Mutating a nanobody against a DUF2147 domain-containing protein

The site on this target, a DUF2147 domain-containing protein from Alphaproteobacteria, posed a mixed chemical problem. Its strands and loops placed acidic side chains, lysines and exposed backbone beside methionines and aromatic rings, so a binder had to cover nonpolar surface while supplying partners for the polar groups it displaced from water. All structures and outcomes described here were computed, and none was tested by experiment.

The target sequence was: MGRVSKGIAFAVLAIGVATPAVAGDPTGNYQRKNGDKVHVWVAEDKLYCRITEGKKKDFEMCHGMSPQGEAWFGKKMKHPGMPGFMTFNGTVTHDAKSIKIKGCAMGKSMCDSEVWTKLD

The starting nanobody was: QVQLVESGGGLVQPGGSLRLSCAASGSTSSDYVRGWYRQAPGKQRELVAHIRVLWGRYYADSVKGRFTISRDNAKNTVYLQMNSLKPEDTAVYYCNEVENTGDDSPLEPTPGGGSWGQGTQVTVSS

Here is the predicted structure of the unmutated complex.
């Protein structure tokens, strides 16, 4: 019987169920505007990033960020431009060519952001 | 839009100090880069220093160790403390603010971007 109707199992509602958005895999090497190079990777569903070239080599900016929707989120993050006792809550978003990291401290009253360009 | 007003320029002897202020009014981003540029007669405008909201400060090599950029968020004012002034520091000093969208986080932003103040003259002469 080669004429099985696919329309009923196809029941339009199964197609109408949107899948949740998930964060992509931004693993790769990136360059900051100041010339530093940053390696980004994902391990055990957490995002990590570390400066691999520059004055602050080995500085870890992302240490176990969690996926949230199409982005990655982390608390108590550090940035090489901040005093060592200060932290921020951060998000990482990305597309095929870049990563944007945004951080806010003191709730959302003080924010900063930067974009890293992907290296091949 | 933001309005920027510089003040604190003047005439000073070599080795002296001045403190420039850049007060901002009007609408400004919570995520900005504000900086000081200078232009001597016959020369191109050059970046002196800039400050980010959270992620640090930059100084040109020619002023590093002598100049300090800082900010007072309550007054929406950025300062440039200039110590050990030299005749080559003579210039018109301009304040600039660029909205930080993340795509424009330059170490040396271009002079054509953002909002500019009117400038304040600094003259270092014996």
């Amino acid at each position: 019987m080669g004429r099985v109707s696919k329309g009923i199992a196809f029941a339009v509602l199964a197609i109408g169920v949107a899948t949740p958005a998930v964060a992509g895999d931004p693993t790769g090497n990136y360059q900051r505007k100041n010339g530093d190079k940053v390696h980004v990777w994902v391990a055990e569903d957490k995002l990590y990033c570390r400066i691999t070239e520059g004055k602050k080599k080995d500085f870890e900016m992302c240490h176990g960020m969690s996926p949230q929707g199409e982005a990655w989120f982390g608390k108590k993050m550090k940035h090489p431009g901040m005093p060592g006792f200060m932290t921020f809550n951060g998000t990482v978003t990305h597309d095929a060519k870049s990563i944007k990291i945004k951080g806010c401290a003191m709730g959302k009253s003080m924010c900063d952001s930067e974009v890293w360009t992907k290296l091949d | 839009q933001v309005q920027l007003v510089e003040s604190g320029g003047g005439l000073v002897q070599p080795g002296g100090s001045l403190r420039l202020s850049c007060a901002a009014s009007g609408s400004t981003s919570s995520d900005y880069v504000r900086g000081w540029y200078r232009q001597a007669p016959g020369k191109q405008r050059e970046l002196v220093a800039h400050i980010r909201v959270l992620w640090g400060r930059y100084y040109a090599d020619s002023v590093k160790g002598r100049f300090t950029i800082s900010r007072d968020n309550a007054k929406n004012t950025v300062y440039l403390q200039m110590n050990s002034l030299k005749p080559e520091d003579t210039a018109v000093y301009y304040c600039n603010e660029v909205e930080n969208t993340g795509d424009d986080s330059p170490l040396e932003p271009t002079p054509g971007g953002g909002s500019w103040g009117q400038g304040t003259q600094v003259t270092v002469s014996s």

Residues were numbered sequentially along each chain, rather than by an antibody scheme. Each mutant was made from, and compared with, the baseline, meaning the best design up to that point.

What L54R and G56N produced, where the target was concerned, was much weaker predicted binding. In CDR2, the binder's L54 had rested against target C104, A105 and M110 through D112, while G56 grazed target G81. The mutant could not be placed reliably. Arginine probably suited that largely nonpolar patch poorly, although G56N may have contributed.

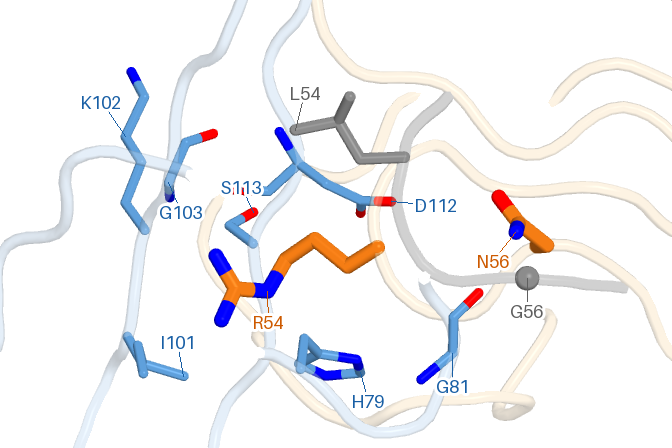
L54R and G56N on the baseline pose near target G81 and D112, with old side chains gray, new ones orange and target residues blue. Only one of the repeated predictions is pictured each time, with dashes for its possible hydrogen bonds; the text goes by what most predictions agree on, which may be fewer bonds.

When D31L and G56A were put into the binder, predicted affinity fell, and the pose became uncertain. D31, in CDR1, had lain against target C111 and D112 and hydrogen-bonded to S113. A leucine side chain cannot make that bond, but the loss of glycine's flexibility at binder position 56 could also have mattered.

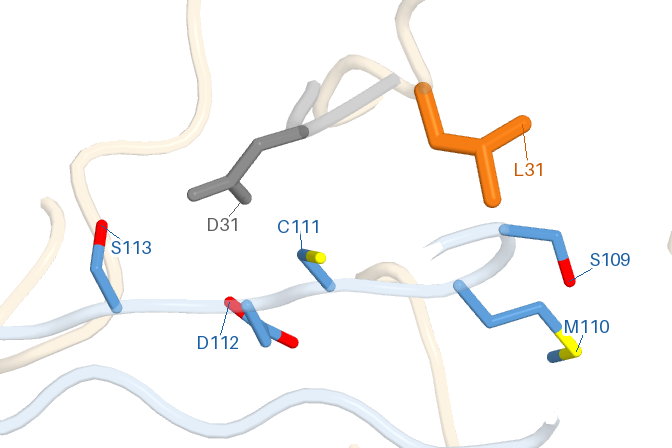
D31L on the baseline pose near target C111, D112 and S113.

For S30N and V53I, the predicted call was enhanced binding. The binder's S30 had only brushed target S109 and C111; N30 packed against both and hydrogen-bonded to the backbones of K108 and C111. In CDR2, I53 kept valine's contact with target M110 but lost C111. The new bonds offered a plausible explanation, though neither mutation was tested alone. Both entered the baseline.

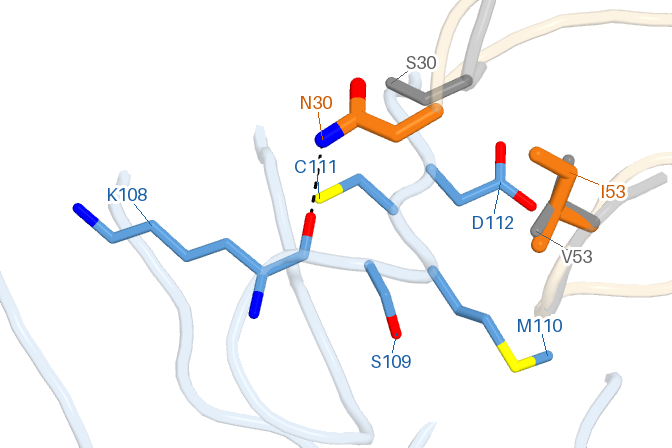
S30N and V53I beside target K108 through D112.

With N30R and R52A introduced, the computed verdict for binding was severe impairment, and no dependable pose emerged. Besides replacing the newly bonded asparagine, the pair removed the CDR2 arginine that formed a salt bridge with target D112 and a hydrogen bond to the S113 backbone. Alanine could supply neither interaction.

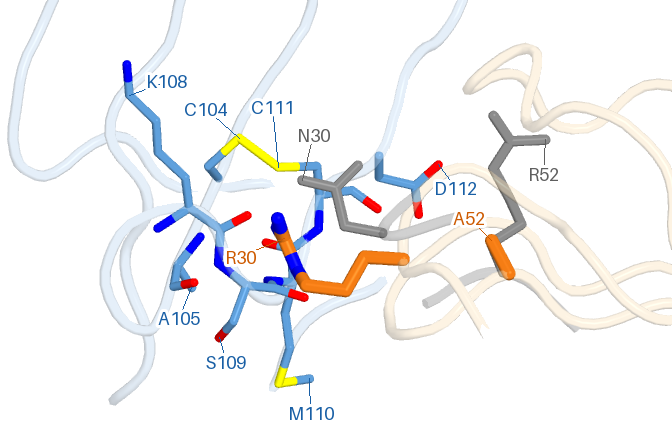
N30R and R52A on the baseline pose near target K108, C111 and D112.

N100P and G102R, both in CDR3, produced weaker predicted binding. Proline still touched target S113 but lost asparagine's hydrogen bonds to D112 and the S113 backbone. Binder position 102 traded its backbone pairing with target V115 for a bond to K33. New packing of binder T101 along target S113 through V115 apparently did not compensate.

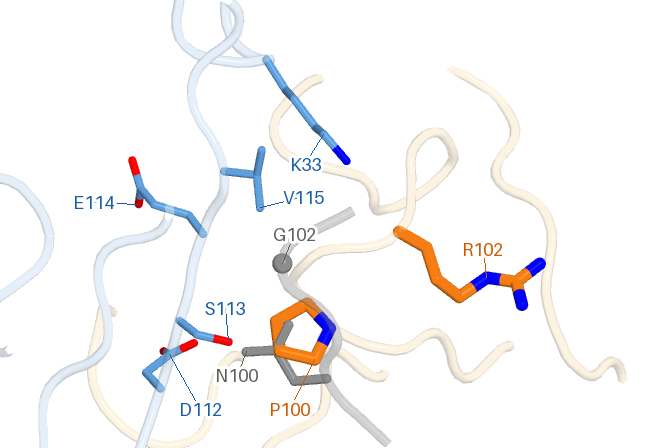
N100P and G102R beside target K33 and D112 through V115.

When S105G was made in the binder's CDR3, modelled affinity dropped. Neither residue touched the target consistently, yet binder N100 and G102 lost their bonds to the backbones of target S113 and V115, and binder N30 packed less fully. Glycine may have loosened the loop, acting on the interface indirectly.

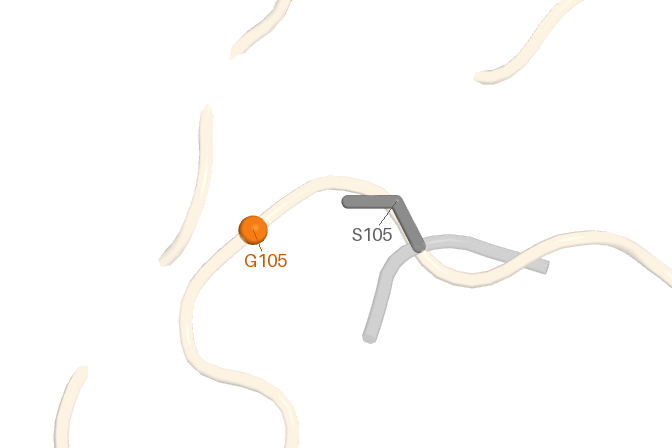
S105G, with the old binder laid onto the new pose and no target residue close enough to draw.

The prediction for D103E and P109S, also in CDR3, was enhanced binding. The binder's D103 had grazed target K33, and the longer glutamate brushed V115 as well, while binder position 109 made no lasting contact in either form. Better reach toward the lysine was conceivable, but such faint contacts did not explain the gain. Both mutations were carried forward.

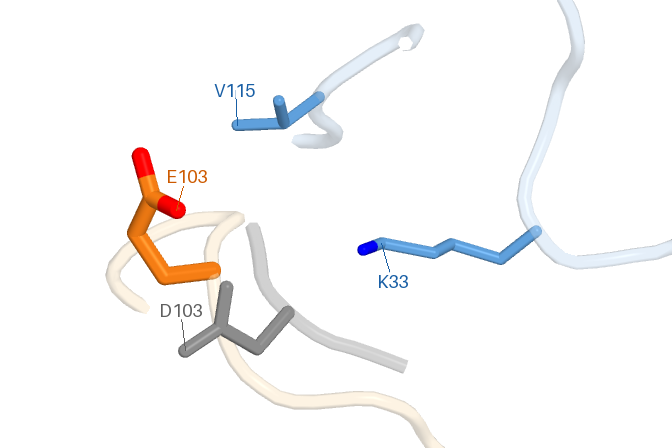
D103E near target K33 and V115.

Once N30S and G102D were introduced, the predicted verdict was severe impairment, with no reliable pose. N30S restored a serine that had made little contact in the starting binder. G102D added bulk and charge where the binder's backbone paired with target V115, next to the acidic E114. Either could have been costly.

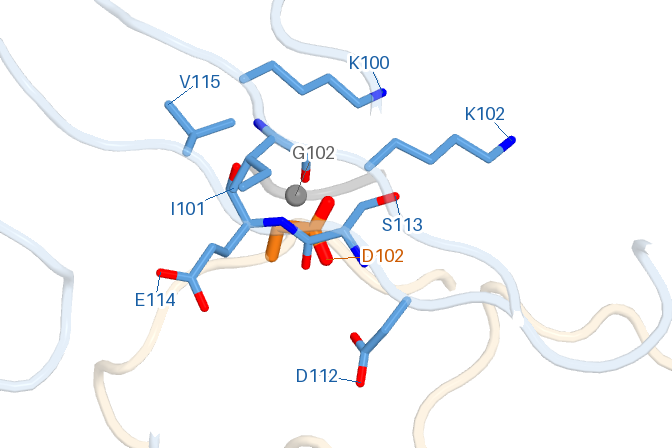
G102D on the baseline pose near target K100, E114 and V115.

What N100H and G102H produced was far weaker predicted binding and an uncertain placement. The binder's asparagine and glycine had followed target D112 through V115 closely, through hydrogen bonds. Imidazole rings may have been too bulky for so close an approach.

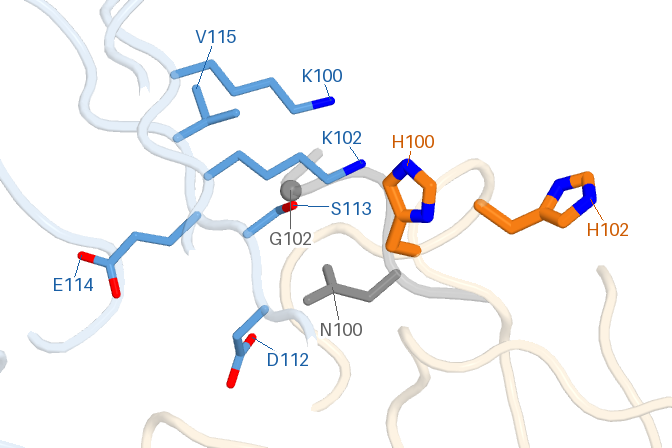
N100H and G102H on the baseline pose near target D112 through V115.

When W55F and E108P went into the binder, computed affinity fell. Phenylalanine preserved the CDR2 tryptophan's contacts with target H79, M82, F88 and D112 through E114, including the backbone-mediated bond to D112, but no longer reached I101, K102 or G103. The smaller ring probably underfilled this pocket, although the proline, which like E108 had no steady contact, could have altered CDR3.

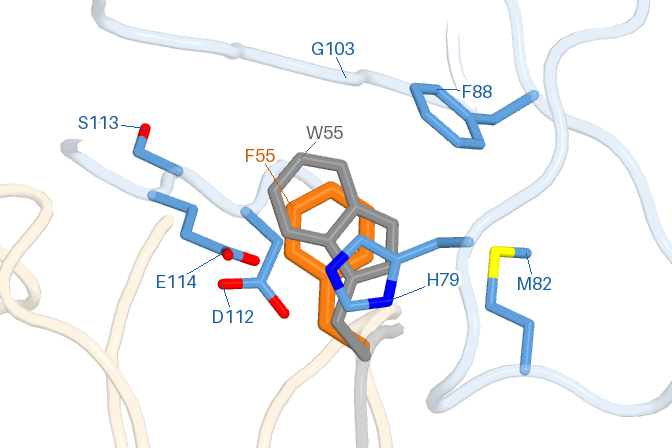
W55F among target H79, M82, F88 and G103.

For D31N alone, the predicted call was greatly reduced binding. The amide removed a like-charge pairing with target D112, kept the bond to S113 and added one to the D112 backbone. Elsewhere, binder N30 lost its packing on target C111, and binder N100 its bond to the S113 backbone. These shifts hardly accounted for so large a loss, but the result cautioned against assuming that an apparent repulsion should be removed.

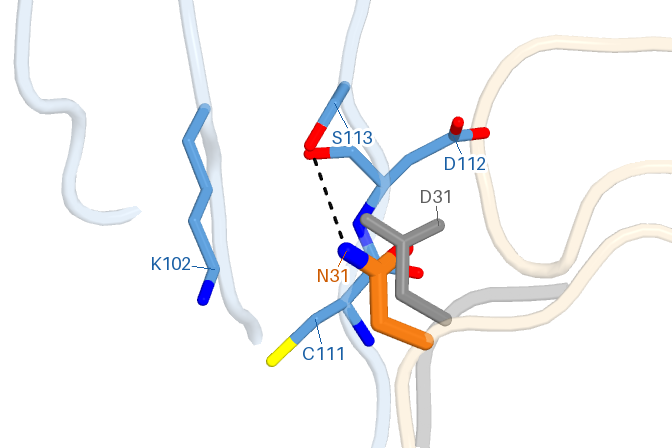
D31N beside target C111, D112 and S113.

With G56S and P106N introduced, the modelled verdict was severe impairment, and the binder found no convincing pose. G56 had merely skimmed target G81, and P106, in CDR3, had no persistent contact. Contacts therefore explained little, though glycine and proline may each have supported a particular loop shape.

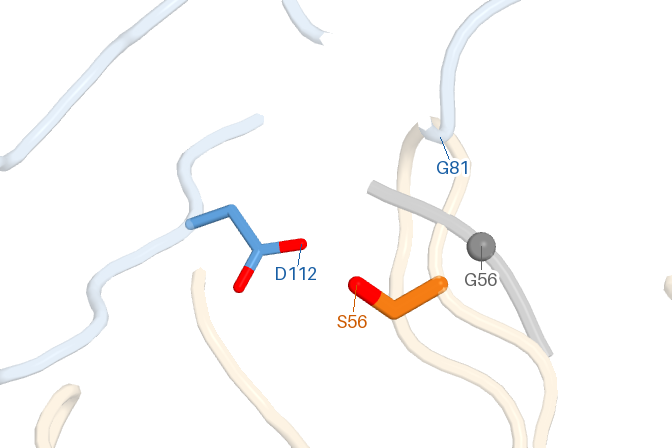
G56S on the baseline pose near target G81 and D112.

D104T produced tighter predicted binding and joined the baseline. This CDR3 aspartate had made no steady contact, and threonine only grazed target K33. The contacts left the gain unexplained; removing a charge beside the binder's own E103 may have helped the loop settle.

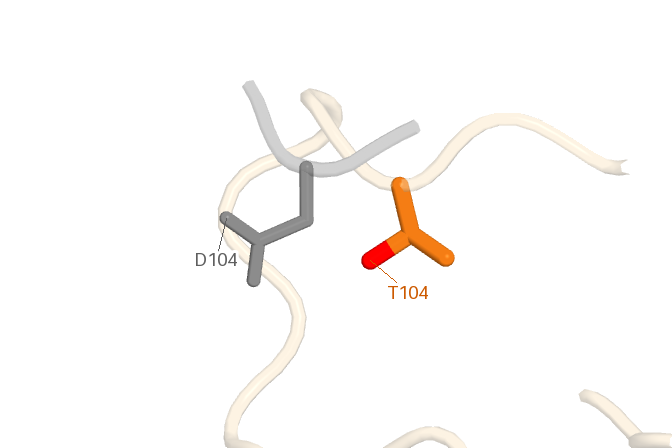
D104T, with no target residue close enough to draw.

When R52Y and W55N were put into the binder, predicted affinity fell sharply and no pose could be trusted. Tyrosine could not reproduce the salt bridge to target D112, and asparagine offered little to cover target M82 and F88. The costs of the two could not be separated.

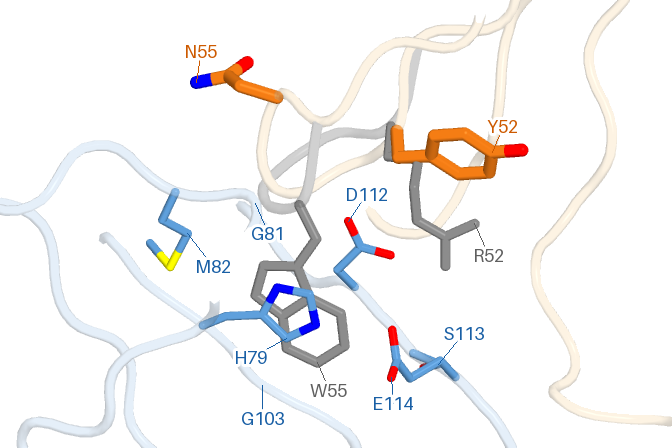
R52Y and W55N on the baseline pose near target H79, M82 and D112.

The predicted call for W55K was greatly reduced binding, again without a dependable pose. This mutant isolated the binder's tryptophan, which had spanned the pocket from target H79 to E114. A flexible, charged chain was evidently a poor substitute for its broad ring, consistent with the other mutants at this position.

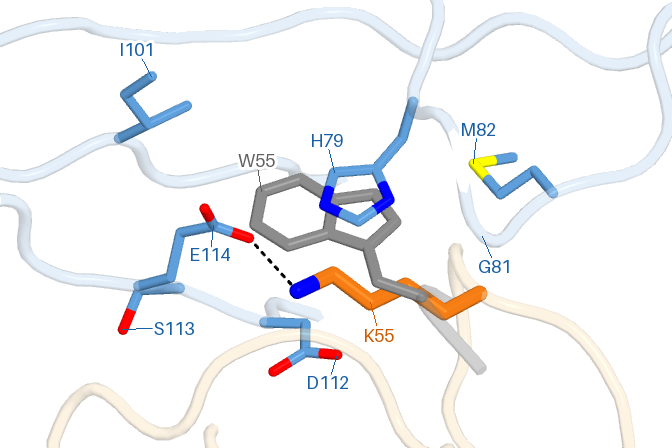
W55K on the baseline pose near target H79, M82, I101 and E114.

After N30Y and T104Q were introduced, the computed verdict was severe impairment. Tyrosine only skimmed target K108 through C111, losing the asparagine's bonds to the backbone there, whereas glutamine grazed target K33 much as threonine had. The visible loss lay at binder position 30, although this did not exclude an effect of T104Q.

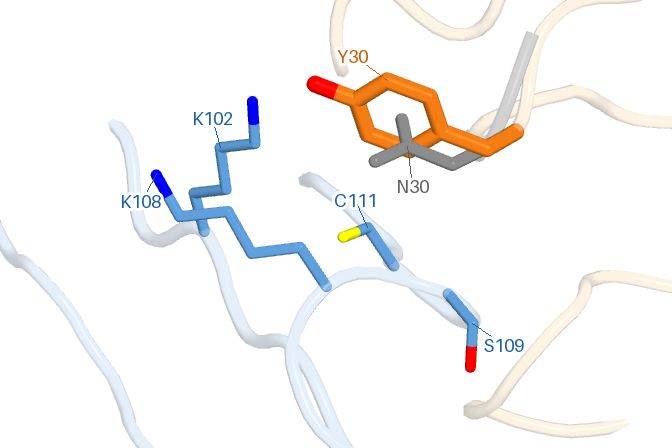
N30Y near target K108, S109 and C111.

What D31Y and G102S produced was much weaker predicted binding, with no reliable placement. The binder's D31 had by then bonded to both the side chain and backbone of target S113, an arrangement tyrosine was unlikely to match. Serine may also have disturbed the pairing of binder G102 with target V115.

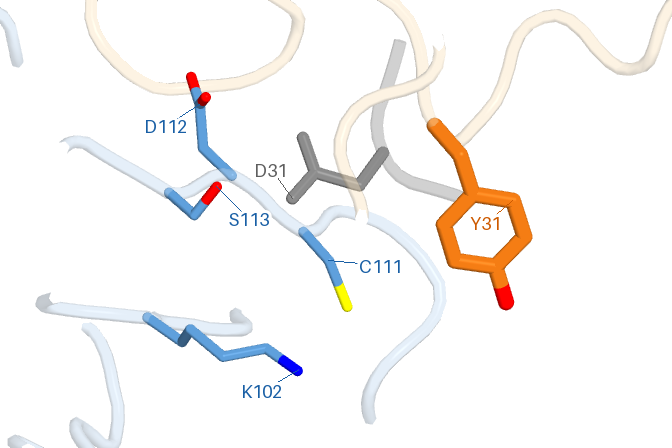
D31Y on the baseline pose near target C111, D112 and S113.

The best design overall was the D104T mutant, which also carried S30N, V53I, D103E and P109S. It was predicted to bind far better than the starting nanobody, with a confidently modelled interface. In that complex, binder E103 formed a salt bridge with target K33, binder S105 and P106 packed on the same lysine, and P106 also reached target N34.

Its sequence was: QVQLVESGGGLVQPGGSLRLSCAASGSTSNDYVRGWYRQAPGKQRELVAHIRILWGRYYADSVKGRFTISRDNAKNTVYLQMNSLKPEDTAVYYCNEVENTGETSPLESTPGGGSWGQGTQVTVSS

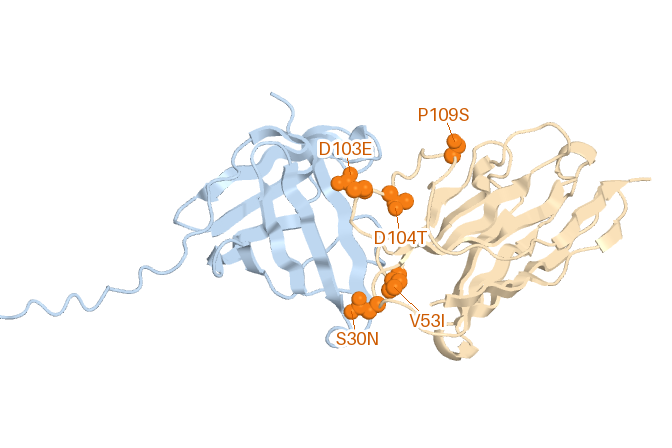
The final complex, with the target pale blue, the binder pale orange and side chains that differed from the start as orange spheres.

The predictions favored a binder organized around the target's C111 to V115 strand. CDR2 supplied a positive R52 for target D112, aliphatic I53 and L54 for the patch around M110, and the large aromatic W55 for the pocket lined by H79, M82 and F88. Compact polar side chains at binder N30, D31 and N100 served the target's hydrogen-bonding groups from K108 to S113, while in CDR3 glutamate at 103 suited target K33 and threonine was preferred to aspartate at 104. The predictions argued against shrinking or charging binder W55, neutralizing D31 and putting glycine at 105. Less certainly, since these mutations came only in pairs, they disfavored replacing binder R52, L54 or N100, placing bulky residues at 30, and adding side chains to G56 or G102.